Nanobody replacements at the interface with a bacterial transcriptional regulator

The starting design is a nanobody (VHH) with this sequence: DVQLVESGGGLVQPGGSLRLSCAASGRTSNTFQMGWFRQAPGKEREFIGAIIIKYGITYYALSEKGRFTISRDNSKNTLYLQMNSLRPEDTAVYYCAAHVVGDDGDTATTYWGQGTLVTVSS

Its target is a bacterial transcriptional regulator, or one domain of it: MELDDLRGHAESAAALLKSLANADRLLLLCQLMAGEKSVSELEALTGVRQPTLSQQLGVLRGEGLVATRRDGKWIYYSIASAEALAMLSALYALYCAPGKDEGGR

Predicted complex (target, then binder):
Amino acid sequence: MELDDLRGHAESAAALLKSLANADRLLLLCQLMAGEKSVSELEALTGVRQPTLSQQLGVLRGEGLVATRRDGKWIYYSIASAEALAMLSALYALYCAPGKDEGGR
Amino acid sequence: DVQLVESGGGLVQPGGSLRLSCAASGRTSNTFQMGWFRQAPGKEREFIGAIIIKYGITYYALSEKGRFTISRDNSKNTLYLQMNSLRPEDTAVYYCAAHVVGDDGDTATTYWGQGTLVTVSS
Repeated sequence: MELDDLRGHAESAAALLKSLANADRLLLLCQLMAGEKSVSELEALTGVRQPTLSQQLGVLRGEGLVATRRDGKWIYYSIASAEALAMLSALYALYCAPGKDEGGR
Repeated sequence: DVQLVESGGGLVQPGGSLRLSCAASGRTSNTFQMGWFRQAPGKEREFIGAIIIKYGITYYALSEKGRFTISRDNSKNTLYLQMNSLRPEDTAVYYCAAHVVGDDGDTATTYWGQGTLVTVSS
């Protein structure tokens, strides 16, 4: 792998990590792992309230991490980045694995 | 459009095993992930797990207890769900889903199969 290629990969990975470095965005993406959700469903499932909810969904869409499906008046969000989804699955394996909460007991 | 056909459902005794198949056909080149869901009578549809097509990485609902395994045939557009140690609570219609992201990366659609019934009863 040439150095220019490696540098490009590092910049892409860093951008993804920066996009994921926000608790509200992580919560929204985690709810979308199981499939598409409407804005009202995401608010109910995550507790992220307006206007922050719309702002964070906008950030995720602008960064290519989510995509939408329009069904009449309703808009449904879903994950659109295989890299983000892979990272989310790894994060859940690391933080939510059995016995993770038992440290220091 | 993507067409999904589930098969392999049926009646099985508690403690038994069953393997479900989902054959995908049509315009499958933009399929982002494929997954399994189930819906028991009177309950909401429940996510089981999925495979990320680009990387072959599987992941499962947090409630999943490790009895189910998702795999995909590398030579075919066929997704599998291996279900072990089945319980009456696993009785449900099992659905295959394909999540497709458009070429622009900005639109997405989920395609669903018709479902296959799994009944776990002694």

All structures and outcomes here are computed by comparing predicted interfaces, and none is measured. Numbering runs sequentially along each chain, without an antibody scheme.

The binder's Phe32 (CDR1) and Ile52, Lys54, Tyr55 and Tyr59 (CDR2) gather on the target helix carrying Ala82, Glu83, Leu85, Ala86 and Ser89. In CDR3, His99 and Val101 meet target Ser78 to Ala80, while Asp106 and Ala108 pair backbones with the target strand at Thr68. Framework residues Phe47 and Leu62 rest on target Ala34 and Tyr92, respectively.

Problem 1. How would I52L+Y55F+A108M change the starting design's interaction with the target?

Solution. It is predicted to weaken it greatly. Binder Ile52 normally lies against target Ala82, Leu85 and Ala86, and Ala108 bonds to the strand. Phenylalanine also lacks the hydroxyl that lets binder Tyr55 hydrogen-bond to target Glu83. The mutant has no reliable pose, so the cause remains open.

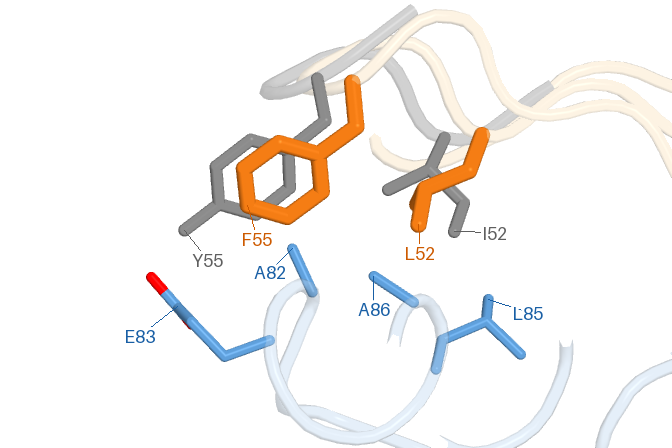
I52L+Y55F near target Ala82, Glu83, Leu85 and Ala86, with old side chains gray, new ones orange and target residues blue. In every panel, a dashed line is a polar contact in that particular model; the text counts only contacts that most of the models share.

Problem 2. Does Y55K+H99I+V101I leave binding intact?

Solution. No, predicted binding is severely impaired. The replacements remove the binder's ring over target Ala82 and Glu83, discard the histidine that hydrogen-bonds to target Ser78 and Ile79, and add bulk beside target Ala80. Any could matter, and the new contacts are uncertain.

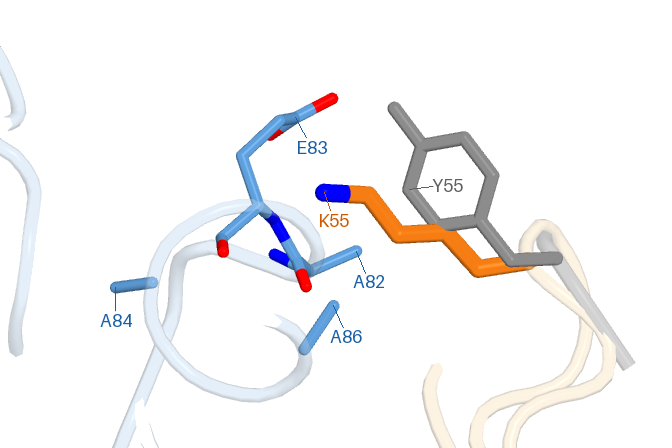
Y55K near target Ala82 and Glu83, with the mutant overlaid on the earlier pose.

Problem 3. Does the I52F mutant lose affinity for the target?

Solution. Yes, the predicted loss is large. Binder Ile52 touches target Ala82, Leu85 and Ala86, whereas Phe52 reaches only Leu85. Binder Tyr59 also loses target Ser89. The ring is probably too bulky to sit flush against this helix.

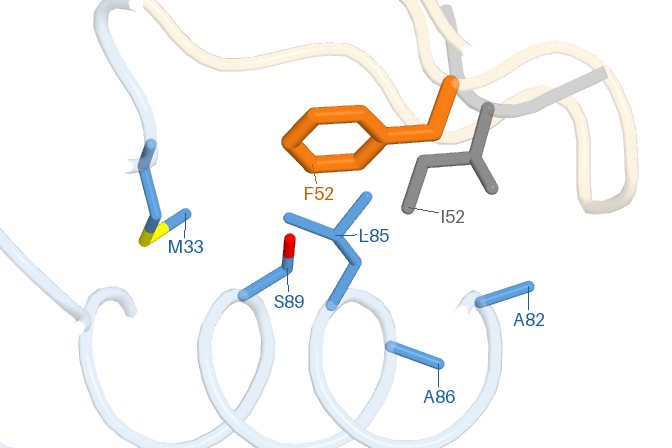
I52F beside target Ala82, Leu85, Ala86 and Ser89.

Problem 4. K54R+Y59R+D106Y: keep or toss, binding-wise?

Solution. Toss; modelled binding worsens. Binder Arg54 keeps the salt bridge to target Glu83 but leaves Ala82, and binder Arg59 keeps the hydrogen bond to target Met33 but leaves Ser89. Binder Tyr106 trades a salt bridge with target Arg61 for packing and a backbone hydrogen bond. Thinner coverage of the helix may contribute.

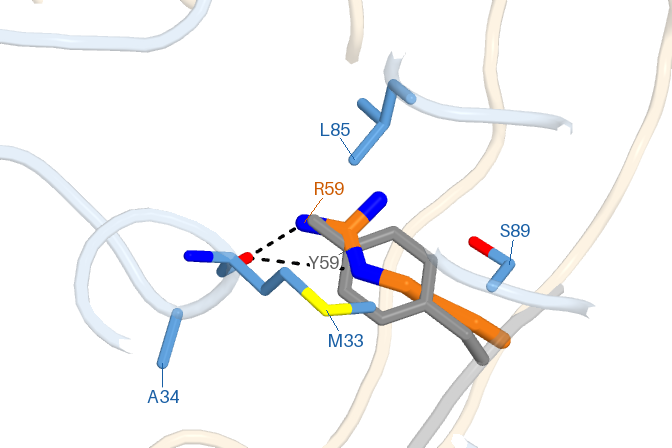
Y59R beside target Met33, Leu85 and Ser89.

Problem 5. How would you describe the impact of D106W+A108E+T110K on binding?

Solution. Strongly negative, by prediction. Binder Asp106 and Ala108 ordinarily pair with target Thr68, while binder Thr110 only grazes target Glu36. New bulk and charge might disturb that pairing, but there is no dependable pose to confirm it.

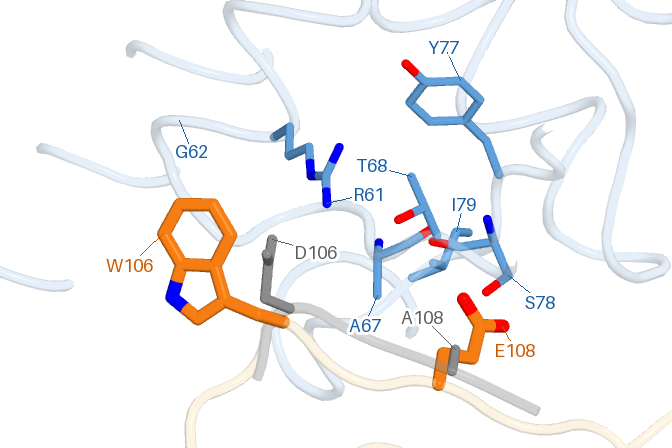
D106W+A108E near target Arg61, Ala67 and Thr68, with the mutant overlaid on the earlier pose.

Problem 6. Does F32I+K54N+A108L bind less well than the best design so far?

Solution. Yes, far less well in the prediction. It gives up the binder's ring against target Ile79 to Ala82 and Leu85, removes the charge facing target Glu83, and enlarges a strand-pairing residue. The mutant cannot be placed reliably, and the three effects cannot be separated.

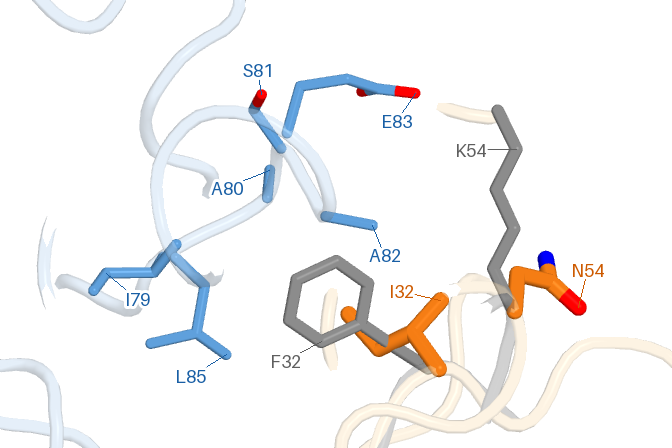
F32I+K54N near target Ile79 to Glu83 and Leu85, with the mutant overlaid on the earlier pose.

Problem 7. How would Y55R change the interaction with the target?

Solution. It is expected to weaken it greatly. Arginine looks like a natural partner for target Glu83, yet no convincing pose emerges. Binder Tyr55 both hydrogen-bonds to that glutamate and covers target Ala82, a fit that a flexible, charged chain apparently cannot match.

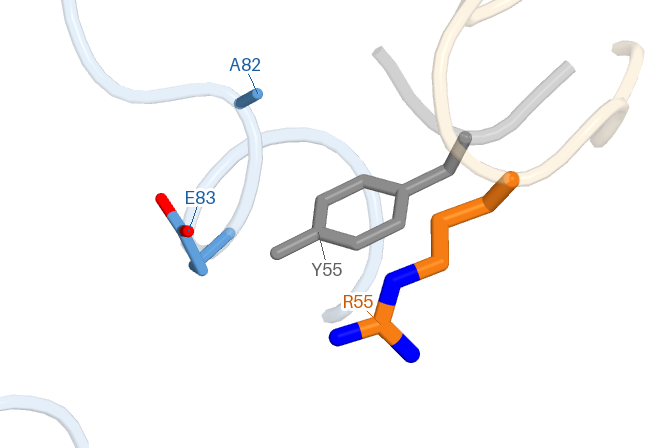
Y55R beside target Ala82 and Glu83.

Problem 8. Does D106T leave binding intact?

Solution. Yes, and predicted binding improves, so this mutant replaces the start as the best design so far. Binder Thr106 keeps the backbone bond to target Thr68 and loses the salt bridge to Arg61. The bridge seems dispensable, though the contacts do not explain the gain.

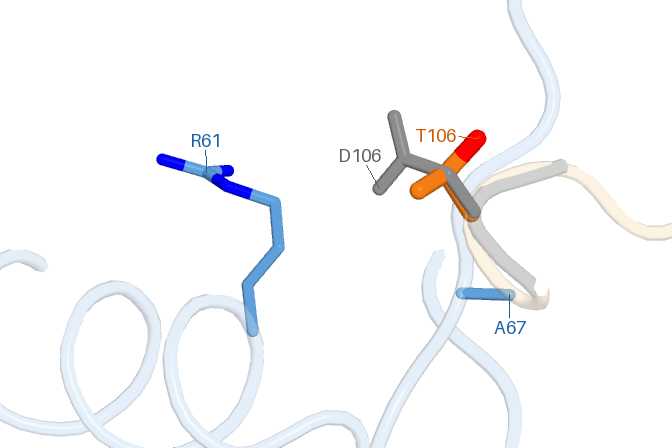
D106T beside target Arg61 and Ala67.

Problem 9. Does the Y55F+I57V+T106R mutant lose affinity?

Solution. Yes, predicted affinity falls. Binder Phe55 still covers target Ala82 and Glu83 and adds Ala86, but the hydrogen bond to Glu83 is gone. Binder Val57 stays peripheral, and Arg106 adds hydrogen bonds with target Arg61. The missing hydroxyl is a plausible cause, though it is not tested alone.

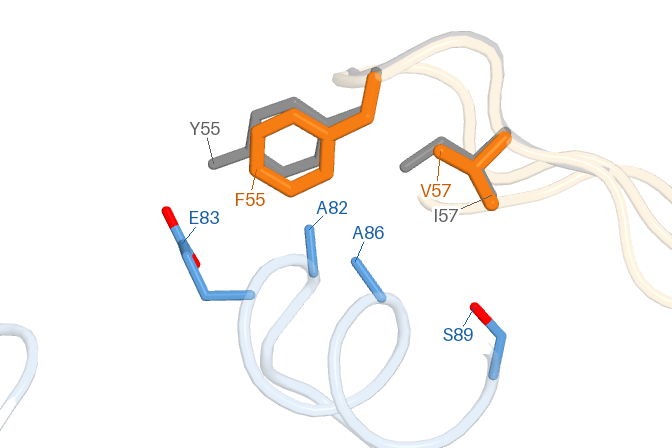
Y55F+I57V beside target Ala82, Glu83, Ala86 and Ser89.

Problem 10. Q33Y+G102S+T106R: keep or toss?

Solution. Keep; computed binding improves, and all three replacements carry forward. Binder Tyr33 brushes target Gly35 as well as Leu85, binder Ser102 finds no steady partner, and binder Arg106 retains the backbone bond to target Thr68. Binder His99 even loses its hydrogen bond to target Ile79, so the contacts leave the improvement unexplained.

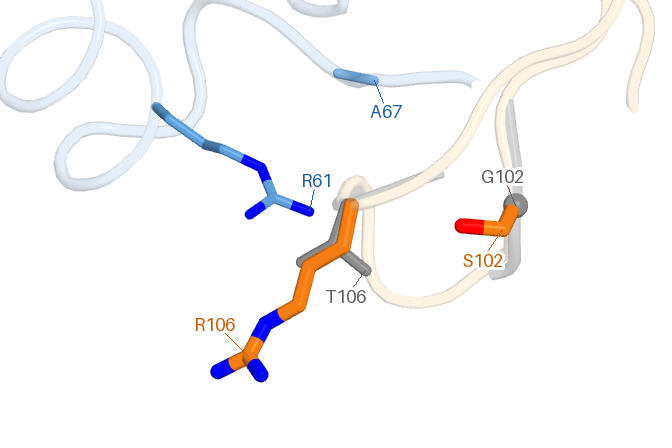
G102S+T106R shown with target Arg61 and Ala67.

Problem 11. How would you describe the impact of K54M+G105V+T107F?

Solution. Negative, by prediction. Binder Met54 stays on target Ala82 but cannot form the salt bridge to Glu83. Binder Val105 gains packing against target Gly64 and Ala80, while binder Phe107 only skims the strand. Losing glycine's flexibility beside the paired backbone may cost more than the packing returns, but no replacement is isolated.

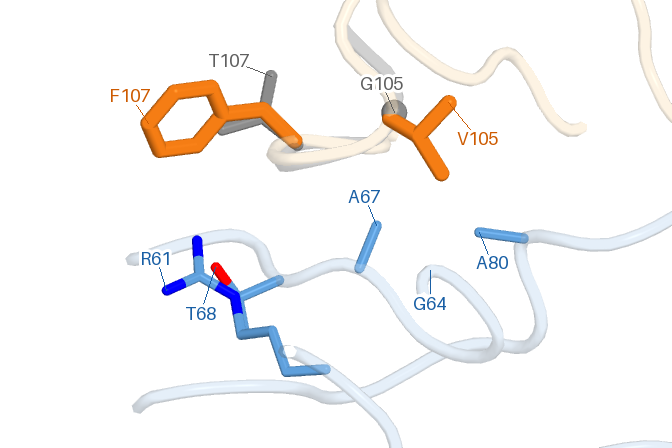
G105V+T107F near target Gly64, Ala67, Thr68 and Ala80.

Problem 12. Does Y55K bind less well than the best design so far?

Solution. Yes, it is modelled to bind less well. Binder Lys55 still touches target Ala82 and Glu83, and a salt bridge takes the place of tyrosine's hydrogen bond. As with arginine, complementary charge seems a poor substitute for a rigid ring with a hydroxyl.

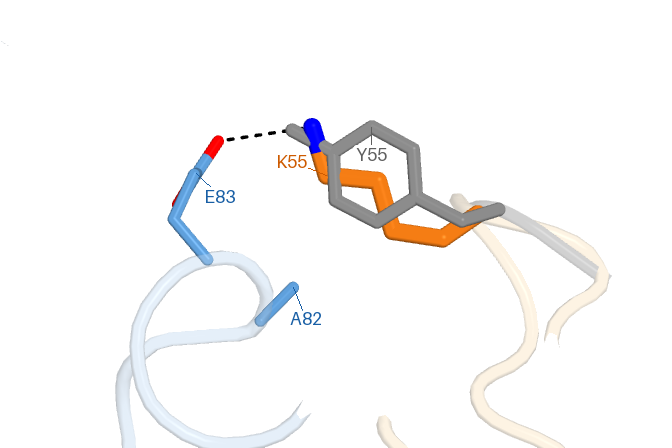
Y55K beside target Ala82 and Glu83.

Problem 13. How would F32L+Y33R+R106D change the interaction?

Solution. It is predicted to strengthen it, making this the best design so far. Where binder Tyr33 made glancing contact, Arg33 hydrogen-bonds to the backbone of target Leu32 and Met33 and lies against Leu85. Carbonyls near a helix end suit arginine, which may explain the gain, although the replacements come together. Binder Leu32 keeps phenylalanine's partners except target Ile79, and binder Asp106 pairs with the strand without regaining its salt bridge. Elsewhere, binder His99 gains packing against target Ser78, and binder Phe37 loses target Ala34.

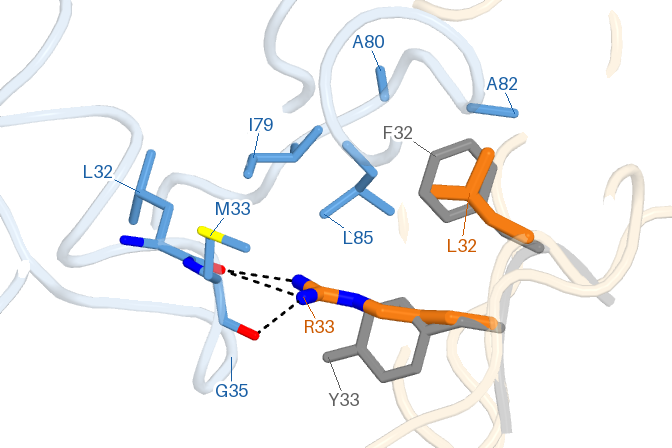
F32L+Y33R beside target Leu32, Met33, Ala80, Ala82 and Leu85.

Problem 14. Does T107Q leave binding intact?

Solution. Yes, predicted binding is essentially untouched. Either residue at binder position 107 only grazes target Ala67 and Thr68, so the side chain probably contributes little. Thr107 stays.

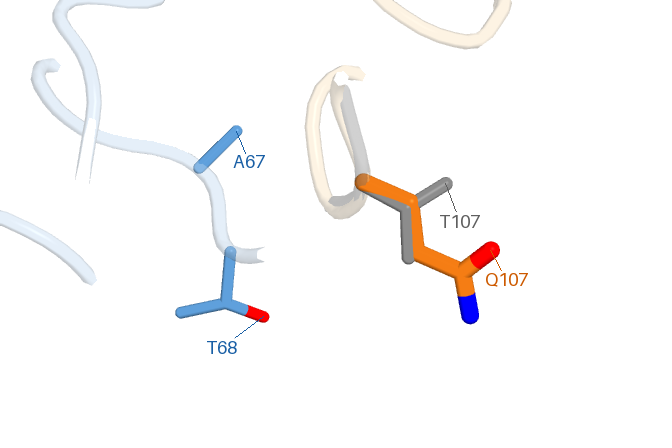
T107Q beside target Ala67 and Thr68.

Problem 15. Does the L32F+Y59R+D106F mutant lose affinity?

Solution. Yes, predicted affinity drops sharply, and no trustworthy pose remains. Binder Phe32 fits earlier designs, so suspicion falls more on removing Tyr59 from target Met33, Leu85 and Ser89, or on placing a ring at strand-pairing position 106. Neither is established as the cause.

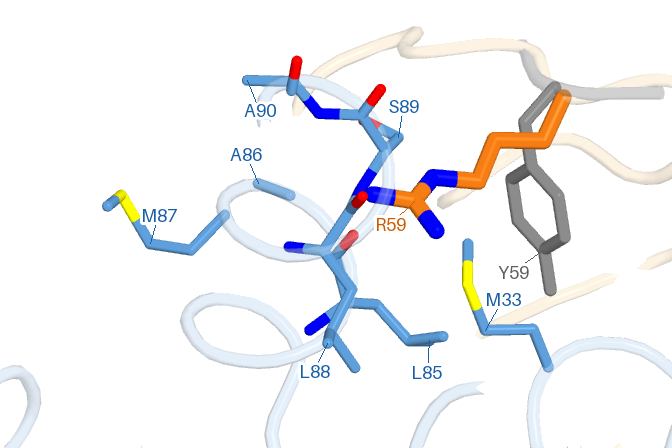
Y59R near target Met33, Leu85 and Ser89, with the mutant overlaid on the earlier pose.

Problem 16. Y59M: keep or toss?

Solution. Toss; expected binding worsens. Binder Met59 still rests against target Met33 and Leu85, but loses Ser89 and the hydrogen bond to the Met33 backbone. Binder His99 trades packing against target Ser78 for a hydrogen bond to Ile79. Hydrophobic contact alone appears insufficient at position 59, where tyrosine adds breadth and a polar tip.

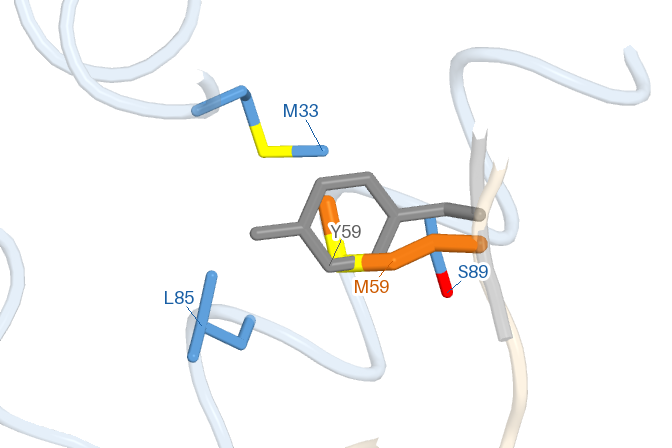
Y59M beside target Met33, Leu85 and Ser89.

Problem 17. How would you describe the impact of Y55P+V101F+D106R?

Solution. Very negative, as computed. Binder Pro55 and Phe101 make no lasting contact, and Lys54 also loses target Ala82 and Glu83, though binder Arg106 holds the strand. Proline may distort CDR2, and phenylalanine may not fit valine's place on target Ala80.

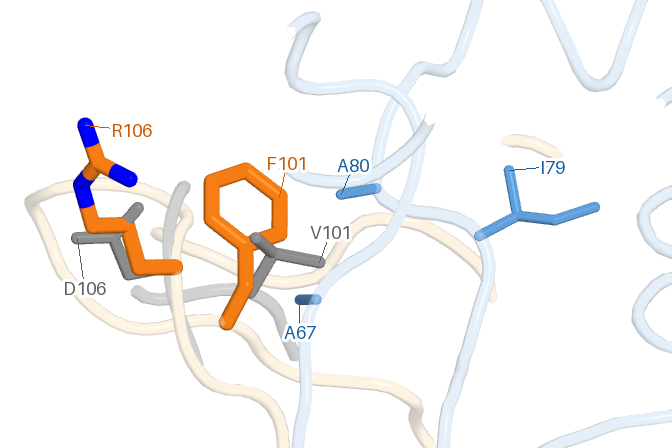
V101F+D106R near target Ala67, Ile79 and Ala80.

Problem 18. Does K54L bind less well than the best design so far?

Solution. No, it is predicted to bind about as well, and Lys54 stays. Binder Leu54 keeps the contact with target Ala82 without the salt bridge to Glu83. That bridge probably adds little, as is common for exposed ion pairs.

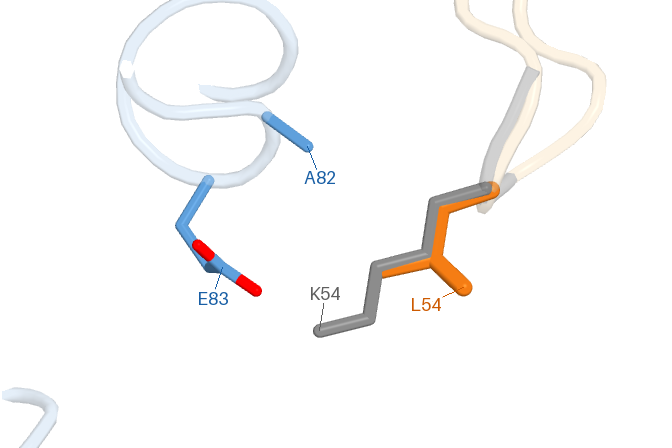
K54L beside target Ala82 and Glu83.

The best design overall is mutant 13, which differs from the start by F32L+Q33R+G102S. It has a confidently modelled interface and is predicted to bind far better than the start.

Its sequence is: DVQLVESGGGLVQPGGSLRLSCAASGRTSNTLRMGWFRQAPGKEREFIGAIIIKYGITYYALSEKGRFTISRDNSKNTLYLQMNSLRPEDTAVYYCAAHVVSDDGDTATTYWGQGTLVTVSS

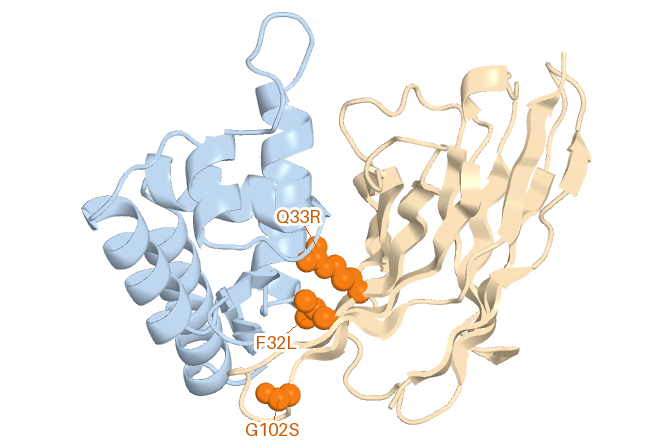
The final complex, with the target pale blue, the binder pale orange and side chains that differ from the start as orange spheres.

The predictions favor a binder that closely covers the target helix from Ala82 to Ser89 and hydrogen-bonds to the backbone around target Met33. On the binder, that means a compact, branched Ile52 and tyrosines at 55 and 59, each supplying a ring and a hydrogen bond. Binder Leu32 and Arg33 are favored in combination, offering hydrophobic packing and a long hydrogen-bond donor. His99, Val101, Phe47 and Leu62 complete the binder's footprint, though none is tested alone.

Binder positions 106 and 108 hold target Thr68 through their backbones. Position 106 accepts threonine, arginine or aspartate, while every mutant with an aromatic residue there, or a larger residue at 108, fares worse, always alongside other replacements. Positions 54 and 107 each tolerate the one replacement tried alone. The predictions argue against a ring at 52, against giving up either tyrosine, and against sacrificing a close fit merely to match a target charge.